# Fitting a minibinder to a YfcL family protein

The target is a YfcL family protein from Gammaproteobacteria, or possibly one domain of it.

Target sequence: MIKNLHTIADVYQHLDNLFDQDIDSDTLFASGYLRGLFSSAVSQFADEKQEISTAMIQEVSDKLTKAKTELSPQDNAIVQNFWLALQHGMLN

Starting minibinder, 79 residues: SFRFREYAPIMKKSKGPKTKEIFNEFNEMAVNGEGSELEILEITAKKIKEDIKETKDPEERKVAKEFLKEVEEEIKELQ

Backbone model:
């Protein structure tokens, strides 16, 4: 139930909150991997109150597409599904 | 290549005050190619050692020491 991820800070707080929960290892893996991609996509912004943009979303999606060559198909699907859920929170 | 799936549950086992920081820093380095797998694991082991020194709870410290041992075994496999 992901919602109200309007800023860079909101996304980081969401991911940090997941770590503090008793989540399965697939979700933990996906959250960590996605955090790495997201951090790179937003690295140029010093102010984490910066709002999430379509450009940031596209940058993460592009990086994930390149990741197909380093992740197994199963792991790629897990990360992709996690990313889709985050995107819903960013757009709503 | 890089064994991303294997490290997430291992990283969470560190119970010290830096556990989340260690996990986040590991993933940022690993996902963005900021070192070889060996280099990143060595950095991570150093952070776990620092976390152990700061951890007051004996049970958390014991779990963190076991986590460090697992990371050091992974380092050995890459050498």
């Amino acid at each position: 139930m992901i919602k109200n991820l309007h800023t860079i800070a909101d996304v980081y707080q969401h991911l940090d909150n997941l770590f503090d929960q008793d989540i399965d290892s697939d979700t933990l893996f996906a959250s960590g991997y996605l955090r790495g991609l997201f951090s790179s996509a937003v690295s140029q912004f010093a102010d984490e109150k910066q709002e999430i943009s379509t450009a940031m979303i596209q940058e993460v999606s592009d990086k994930l597409t390149k990741a197909k060559t380093e992740l197994s198909p199963q792991d790629n699907a897990i990360v992709q599904n996690f990313w889709l859920a985050l995107q819903h929170g960013m757009l709503n | 290549s890089f064994r991303f799936r294997e490290y997430a549950p291992i990283m969470k086992k560190s119970k010290g005050p830096k556990t989340k920081e260690i996990f986040n820093e590991f993933n940022e380095m690993a996902v963005n190619g900021e070192g070889s797998e060996l280099e990143i694991l060595e950095i991570t082991a150093k952070k776990i050692k620092e976390d152990i020194k700061e951890t007051k709870d004996p049970e958390e410290r014991k779990v963190a020491k076991e986590f460090l041992k697992e990371v050091e075994e992974e380092i050995k496999e890459l050498q």

The target's site is mostly helical, combining hydrophobic Phe19, Leu28, Phe29 and Tyr33 with charged Asp16, Asp26, Arg35 and Asp75. The binder meets it with helices 1 and 2. All structures and effects on binding here come from computational prediction, not from experiment.

Each trial mutates the baseline, the best design so far. Mutated residues always belong to the binder, and the partners they touch belong to the target.

## Helices 1 and 2

Problem: Binder Arg5 forms salt bridges with target Asp26 and Asp75, Phe23 touches Phe19, Leu28 and Gly32, and Asn24 contacts Asp16 and Arg35. What happens with tryptophan in place of Arg5, tyrosine in place of Phe23 and glutamate in place of Asn24?

Solution: The trio is predicted to be strongly deleterious, and the binder cannot be placed reliably. Lost salt bridges and a new negative charge near target Asp16 are plausible causes.

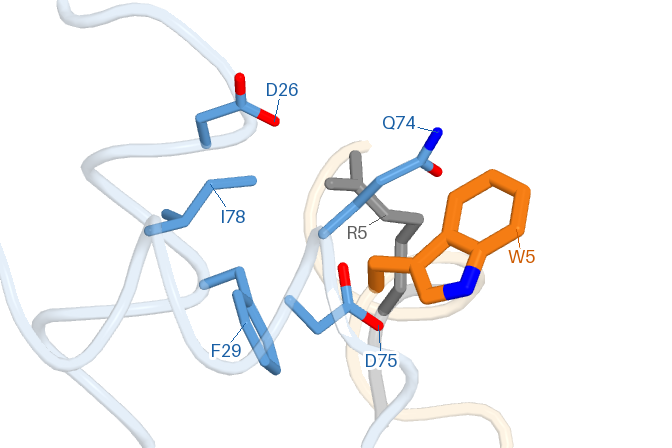
Tryptophan (orange) in place of Arg5 (gray), with target Asp26, Phe29 and Asp75 (blue). Throughout, dashed lines are the polar contacts of just the one model drawn; the description keeps to bonds found in a majority of the models.

Problem: What about tyrosine in place of Phe23 alone, against Phe19, Leu28 and Gly32?

Solution: This is predicted to be beneficial and becomes the baseline. Tyr23 rests on Phe19, but its contacts do not explain the gain. The previous setback evidently involves the other mutations.

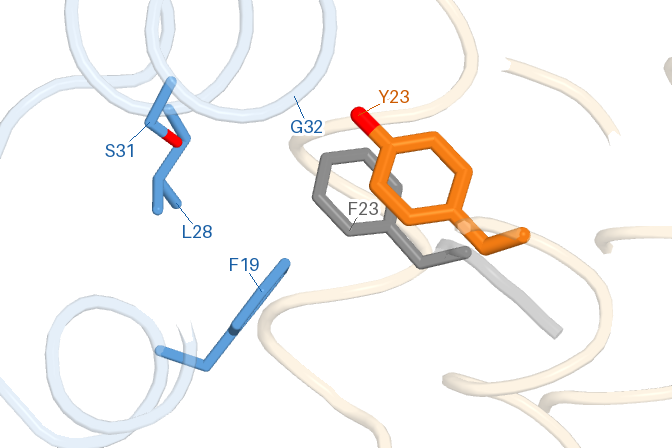
Tyrosine in place of Phe23, with target Phe19, Leu28 and Gly32.

Problem: Pro9 touches Ser25, Met11 grazes Phe19, and Asn24 lies against Arg35. What follows from serine in place of Pro9, glycine in place of Met11 and glycine in place of Asn24?

Solution: A strongly deleterious effect is predicted. Ser9 only brushes Leu28, and Gly24 has no lasting partner. Two flexible glycines may also destabilize the helices.

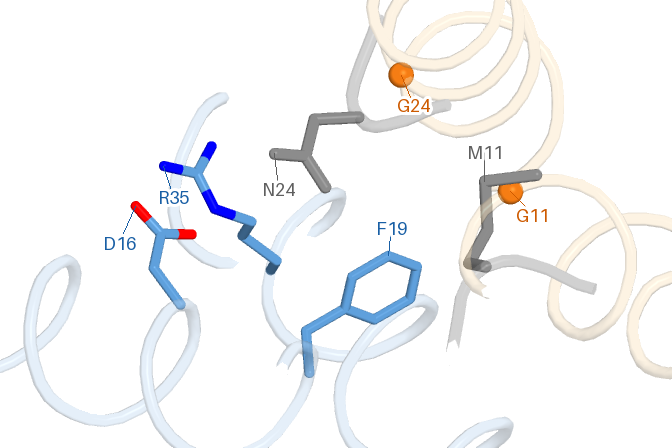
Glycines in place of Asn24 and Met11, with target Asp16, Phe19 and Arg35.

Problem: Ser1, ahead of helix 1, grazes Glu70, Ala8 touches Leu28 and Phe29, and Lys12 meets Leu28 and hydrogen-bonds to the Ile23 backbone. How does the binder fare with glutamine in place of Ser1, methionine in place of Ala8 and tryptophan in place of Lys12?

Solution: Together they are predicted to be strongly deleterious. Gln1 and Met8 keep the old partners, Trp12 touches Ile23 and Leu28 without the hydrogen bond, and binder Pro9 leaves Ser25. The added bulk may seat helix 1 poorly.

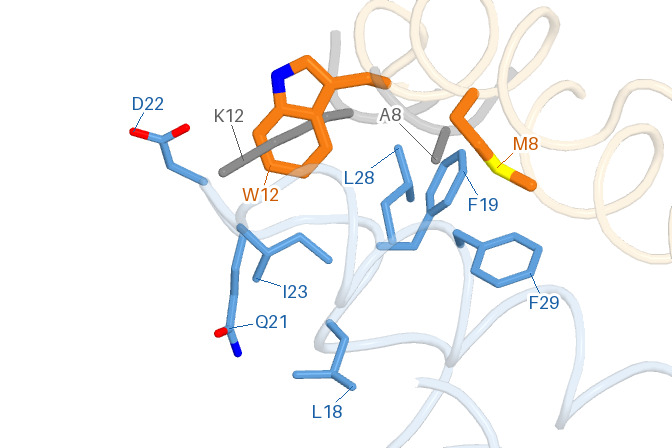
Tryptophan in place of Lys12 and methionine in place of Ala8, with target Ile23, Leu28 and Phe29.

Problem: Phe4 nestles against Phe29 and Tyr33. What does histidine in place of Phe4 do?

Solution: It is predicted to be deleterious. His4 reaches both rings, though binder Pro9 loses Ser25. A smaller, more polar ring probably suits this aromatic patch less well.

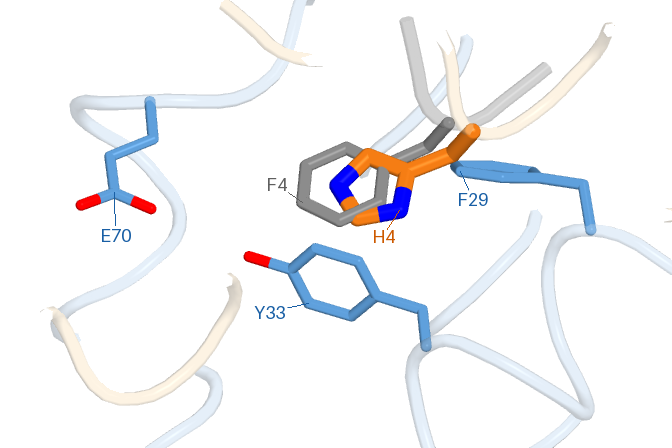
Histidine in place of Phe4, with target Phe29 and Tyr33.

Problem: On helix 2, Val31 covers Tyr33, Gly36 and Leu37. What would you expect from glutamate in place of Val31?

Solution: The mutation is predicted to be strongly deleterious. Glu31 retains Gly36 and Leu37, but binder Asn32 loses its hydrogen bond to the Gly36 backbone. A charge against this nonpolar surface probably costs more than new salt bridges elsewhere repay.

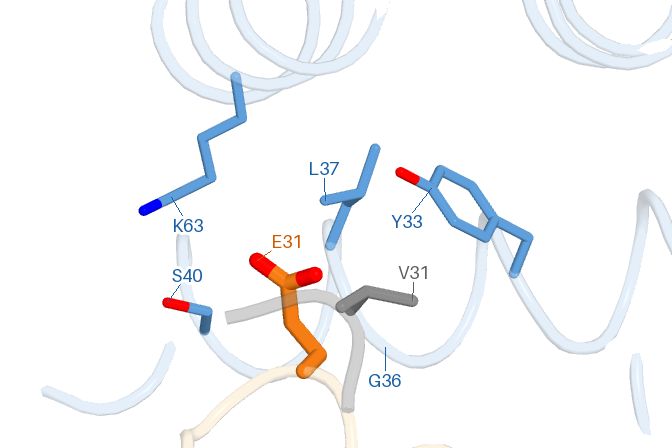
Glutamate in place of Val31, with target Tyr33, Gly36 and Leu37.

Problem: Arg5 bridges Asp26 and Asp75 beside Phe29, Met11 skims Phe19, and Asn24 touches Arg35. What of leucine in place of Arg5, phenylalanine in place of Met11 and tyrosine in place of Asn24?

Solution: The set is predicted to be deleterious. Leu5 keeps its neighbours without the salt bridges, Phe11 makes only slight contact, and Tyr24 hydrogen-bonds to Asp16. Lost charge pairing may contribute, although no mutation is isolated here.

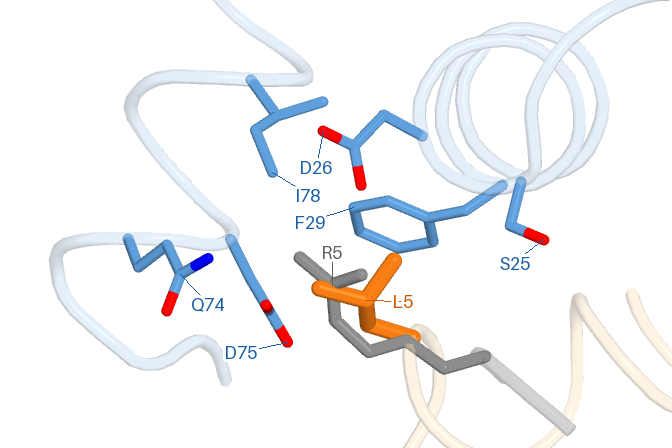
Leucine in place of Arg5, with target Asp26, Phe29 and Asp75.

## Around target Phe19

Problem: Lys20, on helix 2, leans on Phe19. How does histidine in place of Lys20 compare?

Solution: It is predicted to be strongly beneficial and joins Tyr23 in the baseline. His20 lies against Asp16 and Asp20, hydrogen-bonding to Asp20 and to the Asp16 backbone. Its rigid ring may position polar groups better than a flexible lysine does.

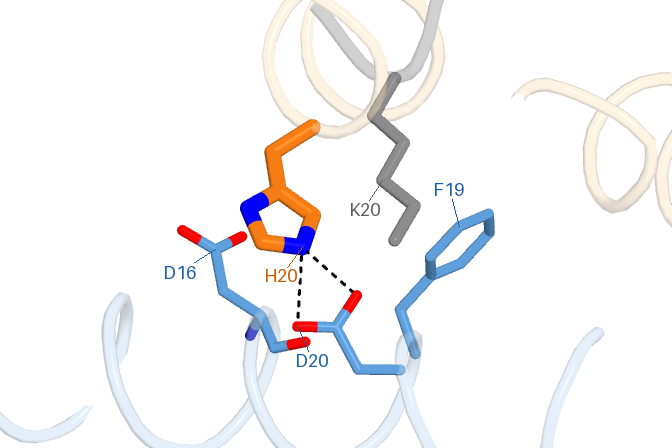
Histidine in place of Lys20, with target Asp16, Phe19 and Asp20.

Problem: Binder Thr19 also touches target Phe19. What comes of leucine in place of Thr19?

Solution: The predicted effect is neutral, so threonine stays. Leu19 makes no persistent contact, which suggests that this position contributes little.

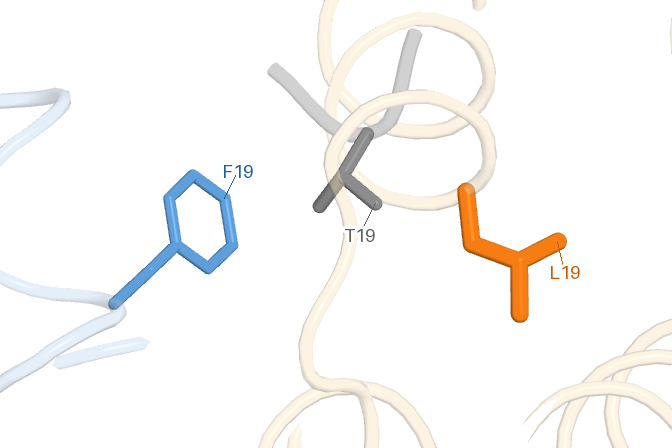
Leucine in place of Thr19, with target Phe19.

## The aromatic patch and the charged edges

Problem: Phe2, ahead of helix 1, has no steady partner, Phe4 meets Phe29 and Tyr33, and Arg5 pairs with Asp26 and Asp75. What happens with tyrosine in place of Phe2, arginine in place of Phe4 and proline in place of Arg5?

Solution: This combination is predicted to be strongly deleterious, and no dependable binding arrangement emerges. Removing both an aromatic ring and the salt bridges could explain it, and proline may also distort the helix.

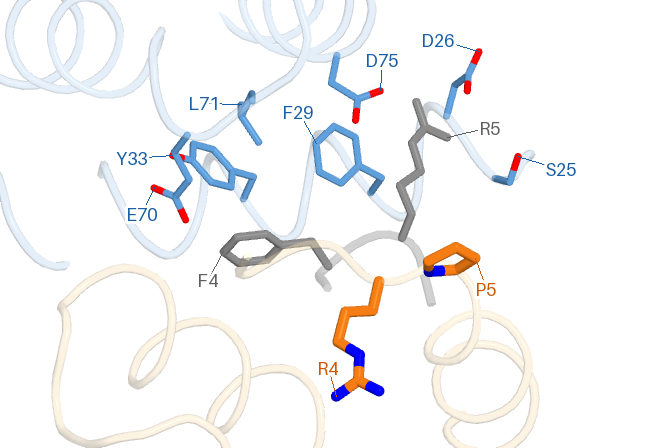
Proline in place of Arg5 and arginine in place of Phe4, overlaid on the baseline pose, with target Asp26, Phe29, Tyr33 and Asp75.

Problem: Glu28, on helix 2, forms a salt bridge with Arg35 and touches Ser39. What does arginine in place of Glu28 bring?

Solution: A deleterious effect is predicted. Arg28 merely skims Gly36 and Ser39, probably because attraction to target Arg35 turns into repulsion.

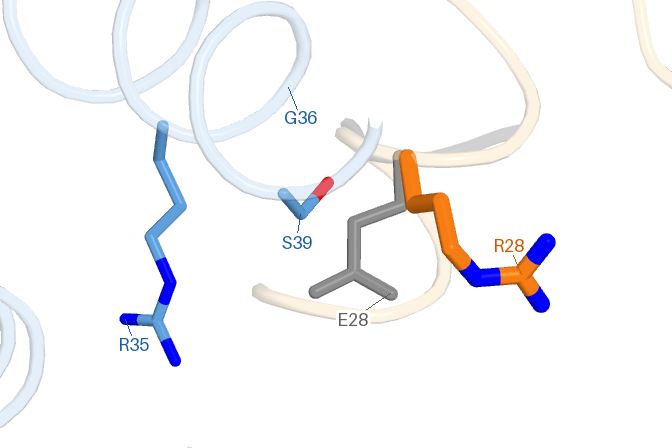
Arginine in place of Glu28, with target Arg35, Gly36 and Ser39.

Problem: Phe4 touches Phe29 and Tyr33, and His20 bonds to Asp16 and Asp20. Tyr23 now touches Phe19, Leu28 and Gly32 and hydrogen-bonds to the Leu28 backbone. What about histidine in place of Phe4, asparagine in place of His20 and valine in place of Tyr23?

Solution: They are predicted to be strongly deleterious, leaving the binder's position uncertain. Histidine at position 4 is unfavorable even alone, and shrinking two more interface residues probably compounds the loss.

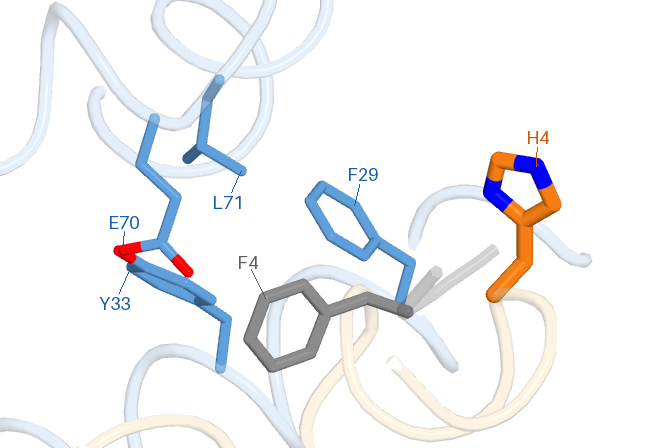
Histidine in place of Phe4, overlaid on the baseline pose, with target Phe29 and Tyr33.

## Helices 2 and 3 and their surroundings

Problem: Asn24 now hydrogen-bonds to both Asp16 and Arg35. How does tyrosine in place of Asn24 fare alone?

Solution: It is predicted to be strongly deleterious. Tyr24 touches both partners but bonds only to Asp16, while binder Thr19 and His20 lose contacts. The large ring seems to disturb its neighbours.

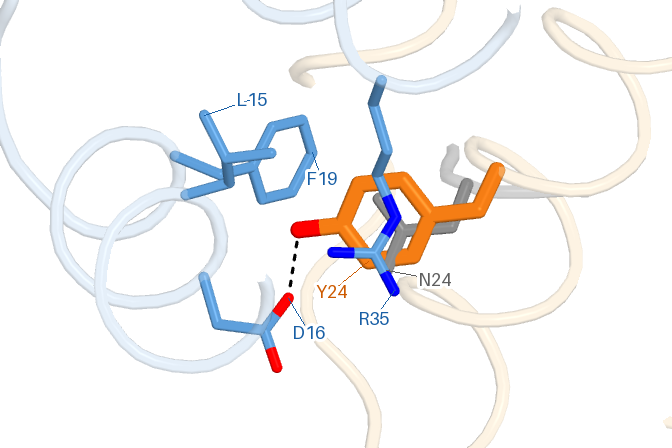
Tyrosine in place of Asn24, with target Asp16, Phe19 and Arg35.

Problem: Ile48, on helix 3, has no regular contact with the target. What follows from leucine in place of Ile48?

Solution: The swap is predicted to be neutral and is not kept. Leu48 also stays clear of the target and presumably fills a similar role, although some helix 1 contacts shift.

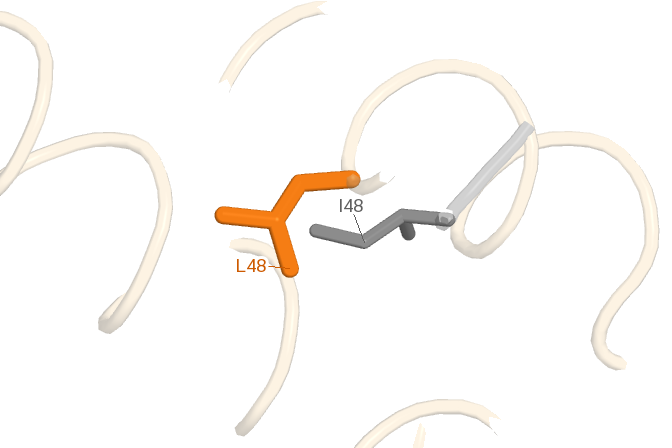
Leucine in place of Ile48, with no target residue near enough to draw.

Problem: His20 bonds to target Asp20 and the Asp16 backbone. What does asparagine in place of His20 do by itself?

Solution: The predicted effect is strongly deleterious. Asn20 bonds to Asp16 and touches Phe19 but misses Asp20, and binder Glu28 loses its salt bridge. Histidine's reach and shape appear to matter beyond polarity alone.

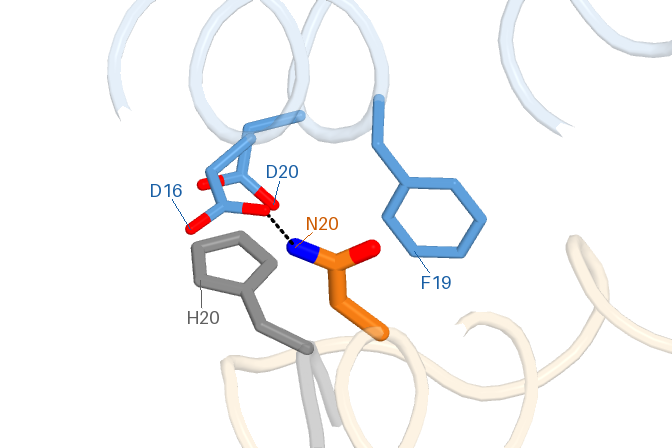
Asparagine in place of His20, with target Asp16, Phe19 and Asp20.

Problem: With Asn24 linking Asp16 and Arg35, what would glutamine in place of Asn24 do?

Solution: It is predicted to be deleterious. Gln24 holds Arg35 but not Asp16, and binder His20, Tyr23 and Glu28 each lose a contact. One extra methylene probably misaligns this network.

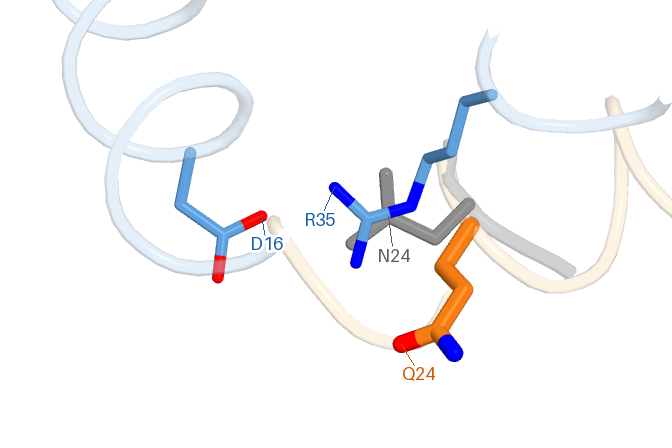
Glutamine in place of Asn24, with target Asp16 and Arg35.

Problem: Met11 grazes Phe19, Val31 covers Tyr33, Gly36 and Leu37, and Glu54 on helix 3 has no steady partner. What results from valine in place of Met11, glycine in place of Val31 and lysine in place of Glu54?

Solution: The trio is predicted to be beneficial and enters the baseline. Val11 brushes Phe19 and Leu28, Gly31 skims Gly36 and Ser40, and Lys54 finds no target partner. Binder Ala8 and Pro9 regain Phe29 and Ser25, so the binder may settle differently, but the contacts offer no clear explanation and no single mutation earns the credit.

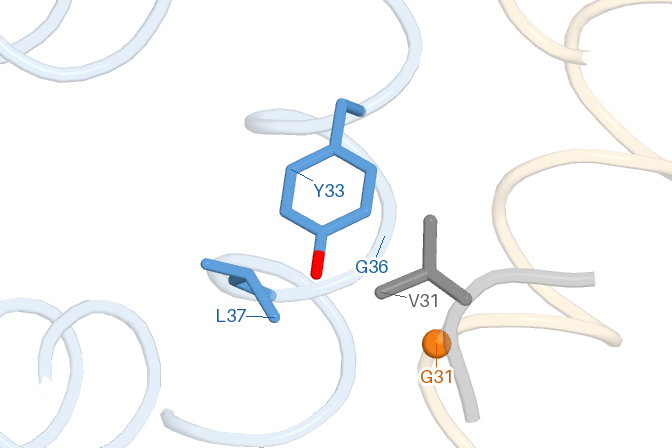
Glycine in place of Val31, with target Tyr33, Gly36 and Leu37.

## The whole interface

The best design carries Val11, His20, Tyr23, Gly31 and Lys54. Together, these mutations are predicted to be strongly beneficial relative to the start, and the interface is modelled with confidence.

Final sequence: SFRFREYAPIVKKSKGPKTHEIYNEFNEMAGNGEGSELEILEITAKKIKEDIKKTKDPEERKVAKEFLKEVEEEIKELQ

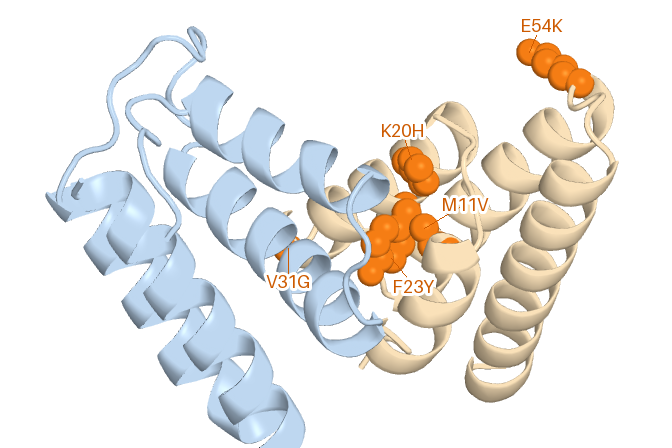
The final complex, with the target pale blue, the binder pale orange and the mutated side chains as orange spheres.

On binder helix 1, the predictions favor a nonpolar aromatic ring at position 4 against target Phe29 and Tyr33. They also seem to favor arginine at 5, pairing with Asp26 and Asp75, and a small residue at 8 with lysine at 12, though these positions change only in combinations.

On helix 2, they favor histidine at 20, tyrosine at 23 against target Phe19, compact asparagine at 24 between Asp16 and Arg35, and glutamate at 28 opposite Arg35. Binder His20 touches only Phe19 in the final model, so the preference for histidine is firmer than its hydrogen-bond explanation.

The predictions argue against larger residues at binder position 24, a positive charge at 28, a negative charge at 31 and a polar side chain at 4.